The starting design is an 86-residue helical minibinder, modelled against the CRISPR-associated protein Cse2 from Rhodobacterales.

Target sequence: MTKDQETKRPGQIILAWWAHELGERTTGSQKALSAQLRRADDVSVLCHKPVHELAHALNIRDGAKIARLARVLAHVRSNTGANLPRKLGAGDPPVLSALRFERLIHSEGADLETAIRRALPMVGYAANVAHLGEALLFWTDKTRTKWCFDYYGTDAPEDSTAEDVSA

Starting binder sequence: MARLLRHISEVEHEIRSAREFTPDAKVDYRAARARAVGGSLGEYLDFLEAEDAVAQNLDVLEYDLALYRELMARYRRLKASGGDED

The predicted pose of the binder on its target:
């Protein structure tokens, strides 16, 4: 047993929640919740017990932030190793145009949610759930910078893995 | 001007991609709808997801077409003003 089983990182919490509550929509409960979240405004999202369980596990009290996270995750149909910005920058020309990527990176809040939801169909609704979830929780300039390196396919500076727990 | 032309070209590629994938989503939607008629709750919920996928593909296409029109309008104004760079 590793120490990590007793102290979970936000991305691991989000991935576990997604896999159980939504996943690849193999159960009736998963299908129903995903349909409800995809169609819900902020208040309606907060009317679901699983959403409050996620908020509690993440120790987050910002209702709008949790609602945006849950709605975005309801559009992810499969979990992949490759993260969203890396998938969006793939190819020549890239999957997502550089202009739209620039708009996405400079957005926040509801605008960020909309930009990501518009991007997910372009990658077949498949993304790294843990990575995407953490980005939505911690949309800092550091996160934006890492997204830019991933989108352009450049090797990031020493990847200390920002979730580094070696403190 | 060269940067604007590059943006236009990339958005044109996005539009072509969206147009290629939208018919497939509509085929999936029609199949899911057919299964949902007289089907289980699960089949109805699968139909809702297929319906949402069509709506999302159309939203992407509509967004890109609006962006393309914006970029082309800017291009035409620059060309009309003699804003070409050497």
């Amino acid at each position: 047993m590793t120490k990590d089983q007793e102290t979970k990182r936000p991305g691991q919490i989000i991935l576990a929640w997604w896999a159980h509550e939504l996943g690849e929509r193999t159960t009736g409960s998963q299908k129903a919740l995903s349909a409800q979240l995809r169609r819900a405004d902020d208040v309606s999202v907060l009317c679901h017990k699983p959403v409050h369980e996620l908020a509690h596990a993440l120790n987050i009290r910002d209702g709008a932030k949790i609602a945006r996270l849950a709605r975005v995750l309801a559009h992810v149909r499969s979990n992949t190793g490759a993260n969203l910005p890396r998938k969006l920058g793939a190819g020549d020309p890239p999957v997502l145009s550089a202009l739209r990527f620039e708009r996405l990176i400079h957005s926040e809040g509801a605008d960020l949610e909309t930009a990501i939801r518009r991007a997910l169909p372009m990658v077949g609704y498949a993304a790294n759930v843990a990575h995407l979830g953490e980005a939505l929780l911690f949309w800092t300039d550091k996160t934006r910078t890492k997204w830019c390196f991933d989108y352009y396919g450049t090797d990031a500076p020493e990847d200390s893995t920002a979730e580094d727990v070696s403190a | 001007m060269a940067r604007l032309l590059r943006h236009i070209s990339e958005v044109e590629h996005e539009i072509r991609s969206a147009r290629e994938f939208t018919p497939d989503a509509k085929v999936d939607y029609r199949a899911a709808r057919a299964r949902a008629v007289g089907g289980s709750l699960g089949e109805y919920l699968d139909f809702l997801e297929a319906e949402d996928a069509v709506a999302q593909n159309l939203d992407v296409l509509e967004y890109d077409l609006a962006l393309y029109r914006e970029l082309m309008a800017r291009y035409r104004r620059l060309k009309a003003s003699g804003g070409d760079e050497d």

Binder helix 1 rests against the target stretch from P93 to R100, with binder E14 hydrogen-bonding to target S97. Helix 2 runs along an arginine-rich face. Its D46, E49, E51 and D52 pair with a target cluster of R25, K31, R38, R39 and R77, while its D59, D64 and E70 pair with target R118, R100 and R103, respectively. Between these charges, binder Q56 meets target H75 and Y125, and binder Y63, L67 and L71 supply nonpolar contact.

Nothing here was measured: the structures and binding outcomes are all predictions. Mutations always refer to the binder, and each candidate is built on the running best.

## Candidate 1: L41E

With L41E in place, the binder is predicted to bind about the same. Neither leucine nor glutamate at this helix 2 position keeps contact with the target, so the new charge has no apparent partner. The starting design stays the running best.

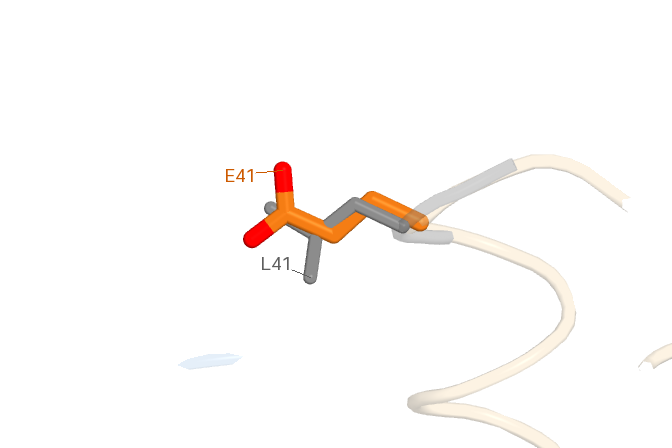
L41E, with no target residue near enough to draw; close-ups show old side chains in gray, new ones in orange and target residues in blue. Throughout, dashed lines are the polar contacts of just the one model drawn; a bond that most other predictions lack is treated as absent in the text.

## Candidate 2: D46N/L67E/E70L

D46N/L67E/E70L, compared with the running best, is predicted to reduce affinity sharply. No reliable bound arrangement emerges, so new contacts cannot be read. The mutations remove the acids that paired with target K31 and R103 and put a charge where leucine lay against target L99. Any of these could contribute, and the set is dropped.

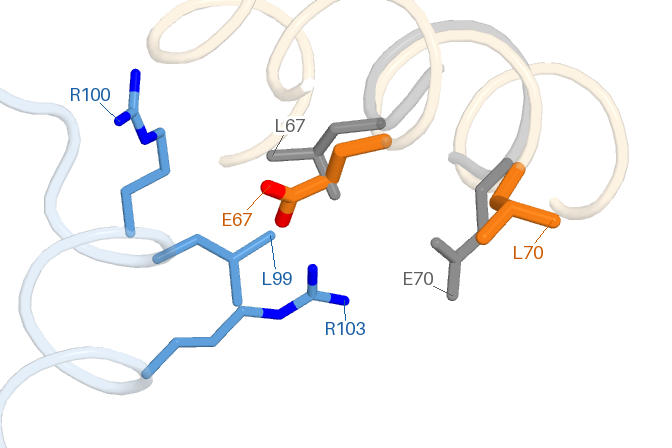
L67E and E70L laid onto the earlier design's pose, beside target L99, R100 and R103.

## Candidate 3: H7D/E14Q/Q56E

In this model, H7D/E14Q/Q56E appears to leave the binder better at binding. Binder D7 still touches target L99. Binder Q14 gives up the salt bridge to target R100 but keeps its hydrogen bonds to S97. Binder E56 retains those to target H75 and Y125, while contact with target P121 passes to binder V60.

A more negative binder may suit this basic surface, but the contacts do not single out a cause. All three mutations enter the running best.

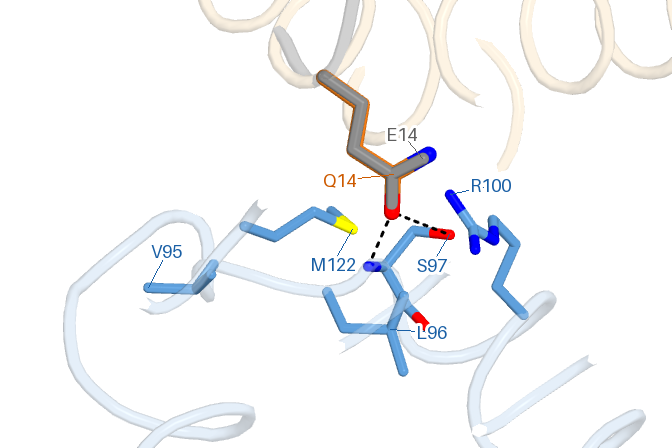
E14Q among target V95, L96, S97, R100 and M122.

## Candidate 4: D52Q/V60H/Y63W

With the running best as the baseline, D52Q/V60H/Y63W greatly lowers predicted affinity. Neutral binder Q52 cannot maintain the salt bridges to target R38 and R39. Binder H60 and W63 both touch target M122, but the tyrosine's hydrogen bond to target R103 disappears. Binder D7 and E10 also lose contacts, suggesting that the larger rings may shift the fit. None is kept.

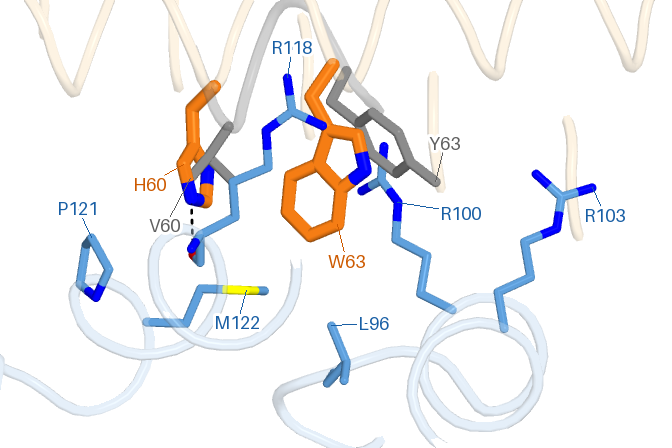
Y63W and V60H near target R100, R103, R118 and M122.

## Candidate 5: L67F

The takeaway for L67F is that predicted binding deteriorates severely. Phenylalanine still touches target L99 and R100 and adds R103, yet farther along helix 2, binder E49, A53 and V60 lose target R25, Y125 and P121, respectively. The rigid ring probably fits less well than leucine and displaces the helix. A local gain in contact can accompany an overall loss, and leucine stays.

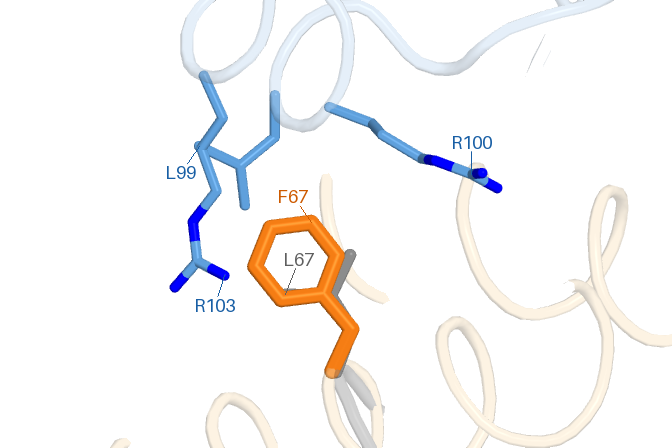
L67F beside target L99, R100 and R103.

## Candidate 6: F21Y

With F21Y, the binder plausibly binds about as well as before in the model. Neither ring at this helix 1 position steadily engages the target, and the added hydroxyl finds no partner there. The running best is unchanged.

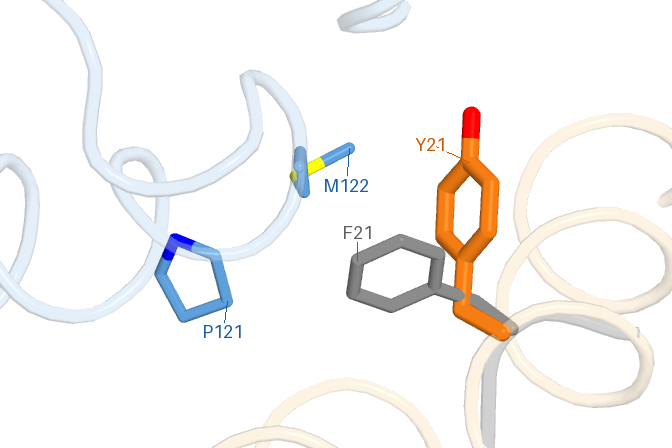
F21Y near target P121 and M122.

## Candidate 7: F21R

F21R is predicted to enhance affinity over the running best. Arginine contacts target M122, which neither aromatic residue steadily did. No salt bridge appears, so the benefit may come from a long, flexible side chain lying against methionine while its charged tip stays in water. R21 is carried forward.

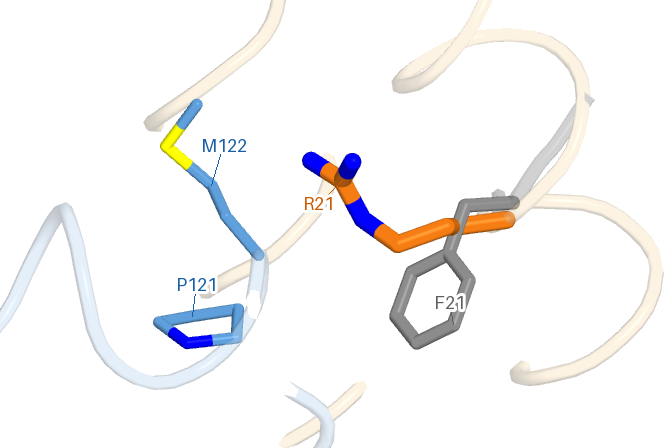
F21R near target P121 and M122.

## Candidate 8: D52Y/A53W/D64N

In this model, D52Y/A53W/D64N leaves the binder far worse at binding. The new rings spread over target R38 and H75, and binder E56 and D59 pick up target R117. However, position 52 loses its salt bridges, binder E49 loses those to target R25 and R38, and binder N64 holds target R100 only by a hydrogen bond. Extra surface seems a poor exchange for charge pairing, so the set is discarded.

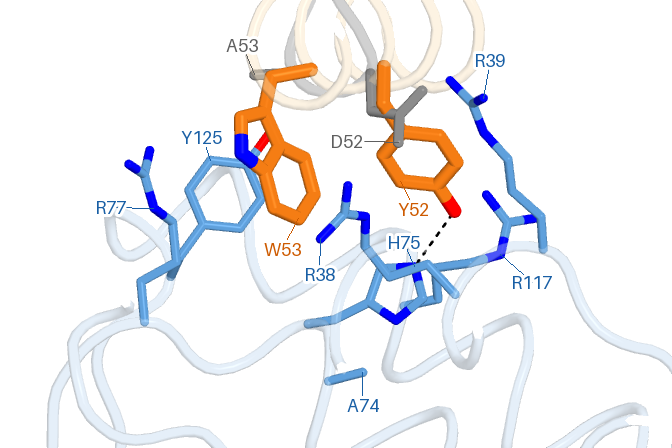
D52Y and A53W among target R38, R39, H75, R77 and Y125.

## Candidate 9: D52Q/E70D/L71F

Against the running best, D52Q/E70D/L71F lowers computed affinity steeply. Binder Q52 hydrogen-bonds to target R38 but no longer engages R39. Binder D70 keeps its charge yet loses target R103, presumably because aspartate is too short. Binder F71 touches target L99 as leucine did. Weakened charge pairing is a likely explanation, and nothing is retained.

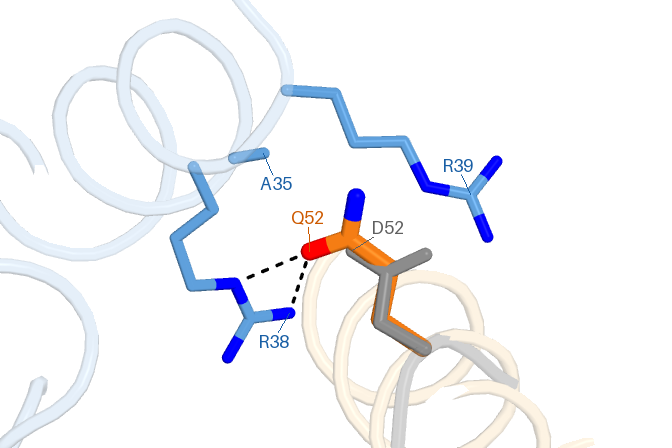
D52Q beside target A35, R38 and R39.

## Candidate 10: D7L/V11L/R21H

For D7L/V11L/R21H, the upshot is that predicted binding deteriorates. On helix 1, the leucines find no new partners: binder L7 still meets target L99, and binder L11 only grazes target S97. Binder H21 loses target M122, and binder Q14 sits less snugly against S97. This fits a benefit from arginine's reach, though that effect is not isolated here. The running best stands.

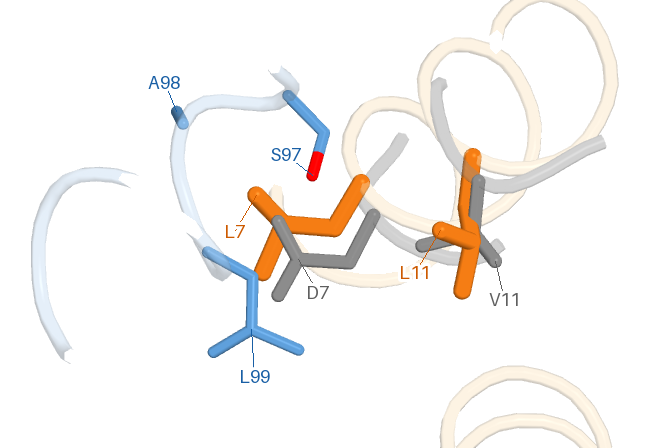
D7L and V11L near target S97, A98 and L99.

## Candidate 11: Q14E/D59K/E70R

With Q14E/D59K/E70R in place, the binder is expected to bind worse. Binder E14 restores the salt bridge to target R100, but K59 forfeits the one to target R118, and R70 brings positive charge close to target R103. Binder E56 also loses its hydrogen bonds. The charge reversals probably outweigh the restored pair, and the set is dropped.

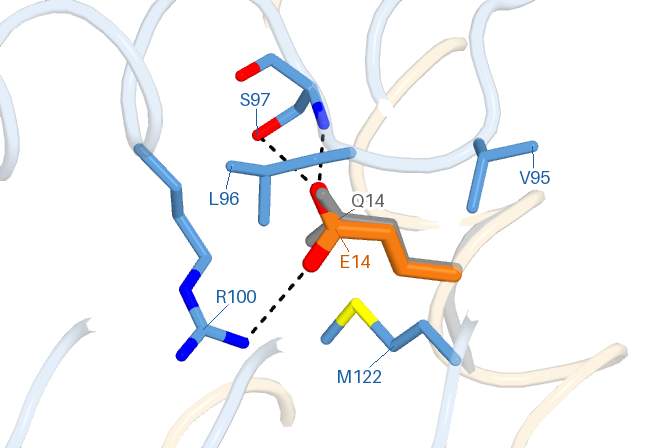
Q14E among target V95, L96, S97, R100 and M122.

## Candidate 12: E49D

E49D, compared with the running best, is predicted to roughly preserve affinity. The shorter acid loses target R25 but still pairs with R38 and R77, suggesting that the R25 bridge is dispensable on its own. With no clear gain, glutamate stays.

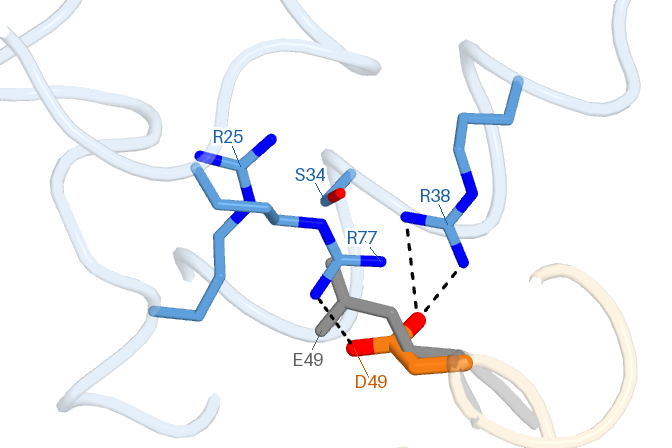
E49D beside target R25, S34, R38 and R77.

## Candidate 13: Q14N/E51R/V60N

In this model, Q14N/E51R/V60N appears to leave binding no better or worse. Binder N14 keeps hydrogen bonds to target S97 and adds the V95 backbone, while binder N60 bonds to target R100 and the R118 backbone. Both lose target M122. Binder E51 has no steady partner in the running best, and its replacement puts a like charge near target R39. Gains and losses may cancel, and none is adopted.

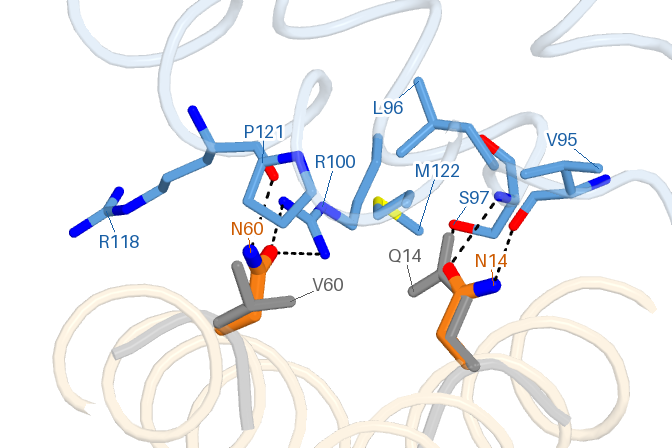
Q14N and V60N near target V95, S97, R100, R118 and M122.

## Candidate 14: D46Y/A53S/L67N

Relative to the running best, D46Y/A53S/L67N lowers predicted affinity. Binder Y46 loses target K31, S53 trades target Y125 for a hydrogen bond to R77, and N67 trades target L99 and R100 for one to R103. Binder E49 also loses target R25 and R38. The new hydrogen bonds apparently cannot replace the lost charge pairs and nonpolar contact, so the set is discarded.

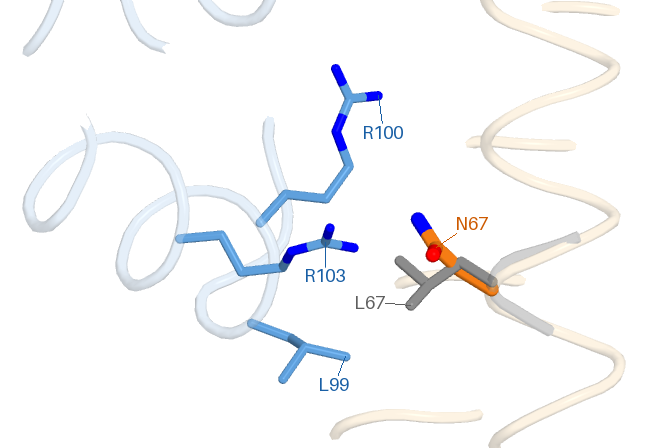
L67N beside target L99, R100 and R103.

## Candidate 15: V11L/E49D/Y63R

The message from V11L/E49D/Y63R is that computed binding deteriorates badly. Binder L11 only brushes target S97, and D49 pairs with target R38 and R77, as it did alone. Binder R63 loses the hydrogen bond to target R103 and places positive charge near R100 and R118. That repulsion is the leading suspect, although Y63R is not tested by itself. None is kept.

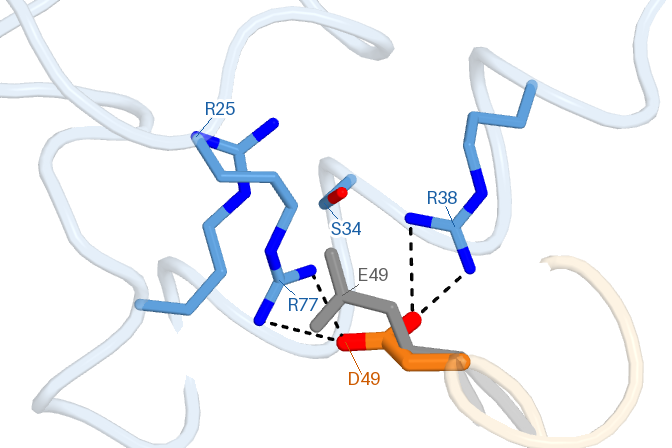
E49D with target R25, S34, R38 and R77.

## Candidate 16: D46N/E49D/N57L

With D46N/E49D/N57L, the binder plausibly binds worse, by prediction. Binder N46 holds target K31 by a hydrogen bond instead of a salt bridge, and D49 now pairs only with target R77. Binder L57 merely skims target P121. Shortening position 49 may be harder to tolerate once a nearby acid is neutralized. The running best is unchanged.

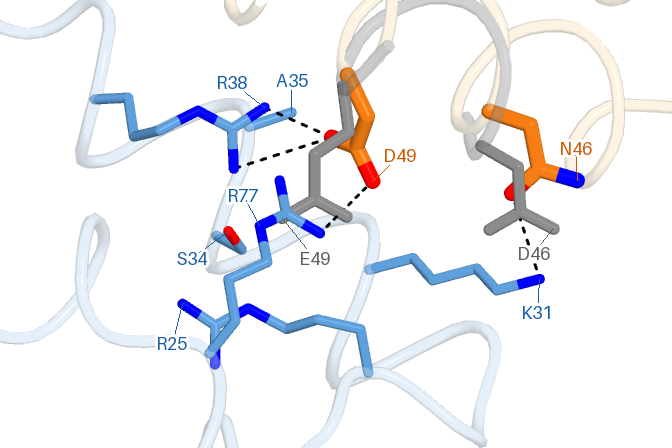
E49D and D46N near target R25, K31, R38 and R77.

## Candidate 17: E10T/D52Y/Y63D

E10T/D52Y/Y63D is predicted to reduce affinity greatly from the running best. Binder T10 loses target P94 and the hydrogen bond to the A98 backbone, and Y52 forms no salt bridges. Binder D63 pairs with target R118 but gives up R100 and R103, while E56 gains target R38. The new charge pairs seem insufficient to cover the losses, and the set is dropped.

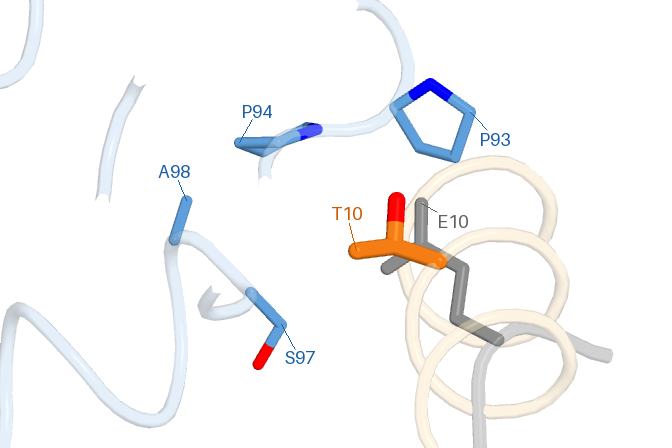
E10T beside target P93, P94, S97 and A98.

## Candidate 18: E10Q/E49A/D64R

In this model, E10Q/E49A/D64R appears to leave the binder much worse at binding. The complex is too uncertain to assign contacts. The mutations neutralize the acid that bonded to the target A98 backbone, remove the one serving target R25, R38 and R77, and reverse the charge facing target R100. Their separate costs are unknown, and none is kept.

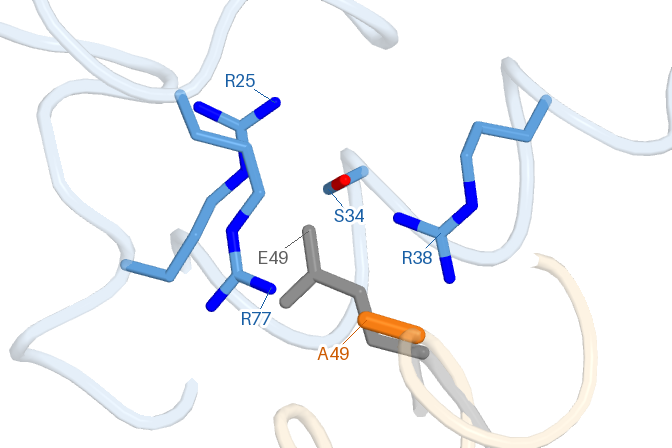
E49A laid onto the earlier design's pose, beside target R25, S34, R38 and R77.

## What the predictions favor

The overall best is candidate 7, carrying H7D/E14Q/F21R/Q56E. It has a confidently modelled interface and is predicted to bind better than the starting design.

Final binder sequence: MARLLRDISEVEHQIRSARERTPDAKVDYRAARARAVGGSLGEYLDFLEAEDAVAENLDVLEYDLALYRELMARYRRLKASGGDED

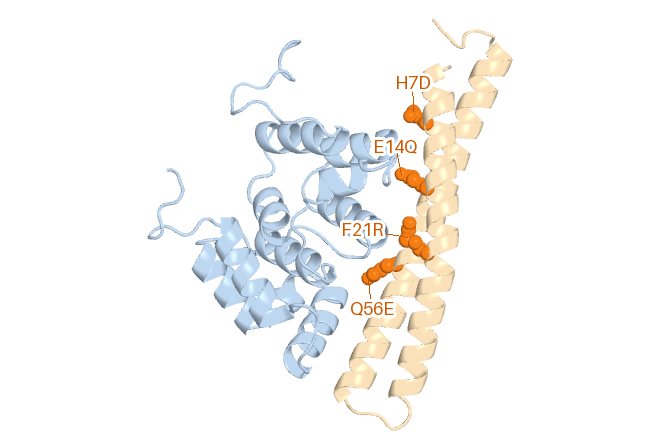
The final complex, with the target in pale blue, the binder in pale orange and side chains that differ from the start as orange spheres.

The predictions favor an acidic helix 2 matched to the target's basic residues: binder D46 for K31, glutamate or aspartate at 49 for R38 and R77, D52 for R38 and R39, D59 for R118, D64 for R100 and E70 for R103. Between them, they favor E56 facing target H75 and Y125, a small residue at 53, tyrosine at 63 and leucine at 67. Most of these preferences are inferred from combined mutations; the one for leucine over phenylalanine at 67 is isolated.

On helix 1, the favored binder has E10 reaching the target A98 backbone, a polar side chain at 14 hydrogen-bonding to target S97, and arginine at 21 reaching target M122, the only gain traced to a single mutation.

The predictions argue against removing paired acids, putting positive charge at binder positions 59, 63, 64 or 70, and adding bulky rings along the contact face of helix 2, even when those rings touch more of the target.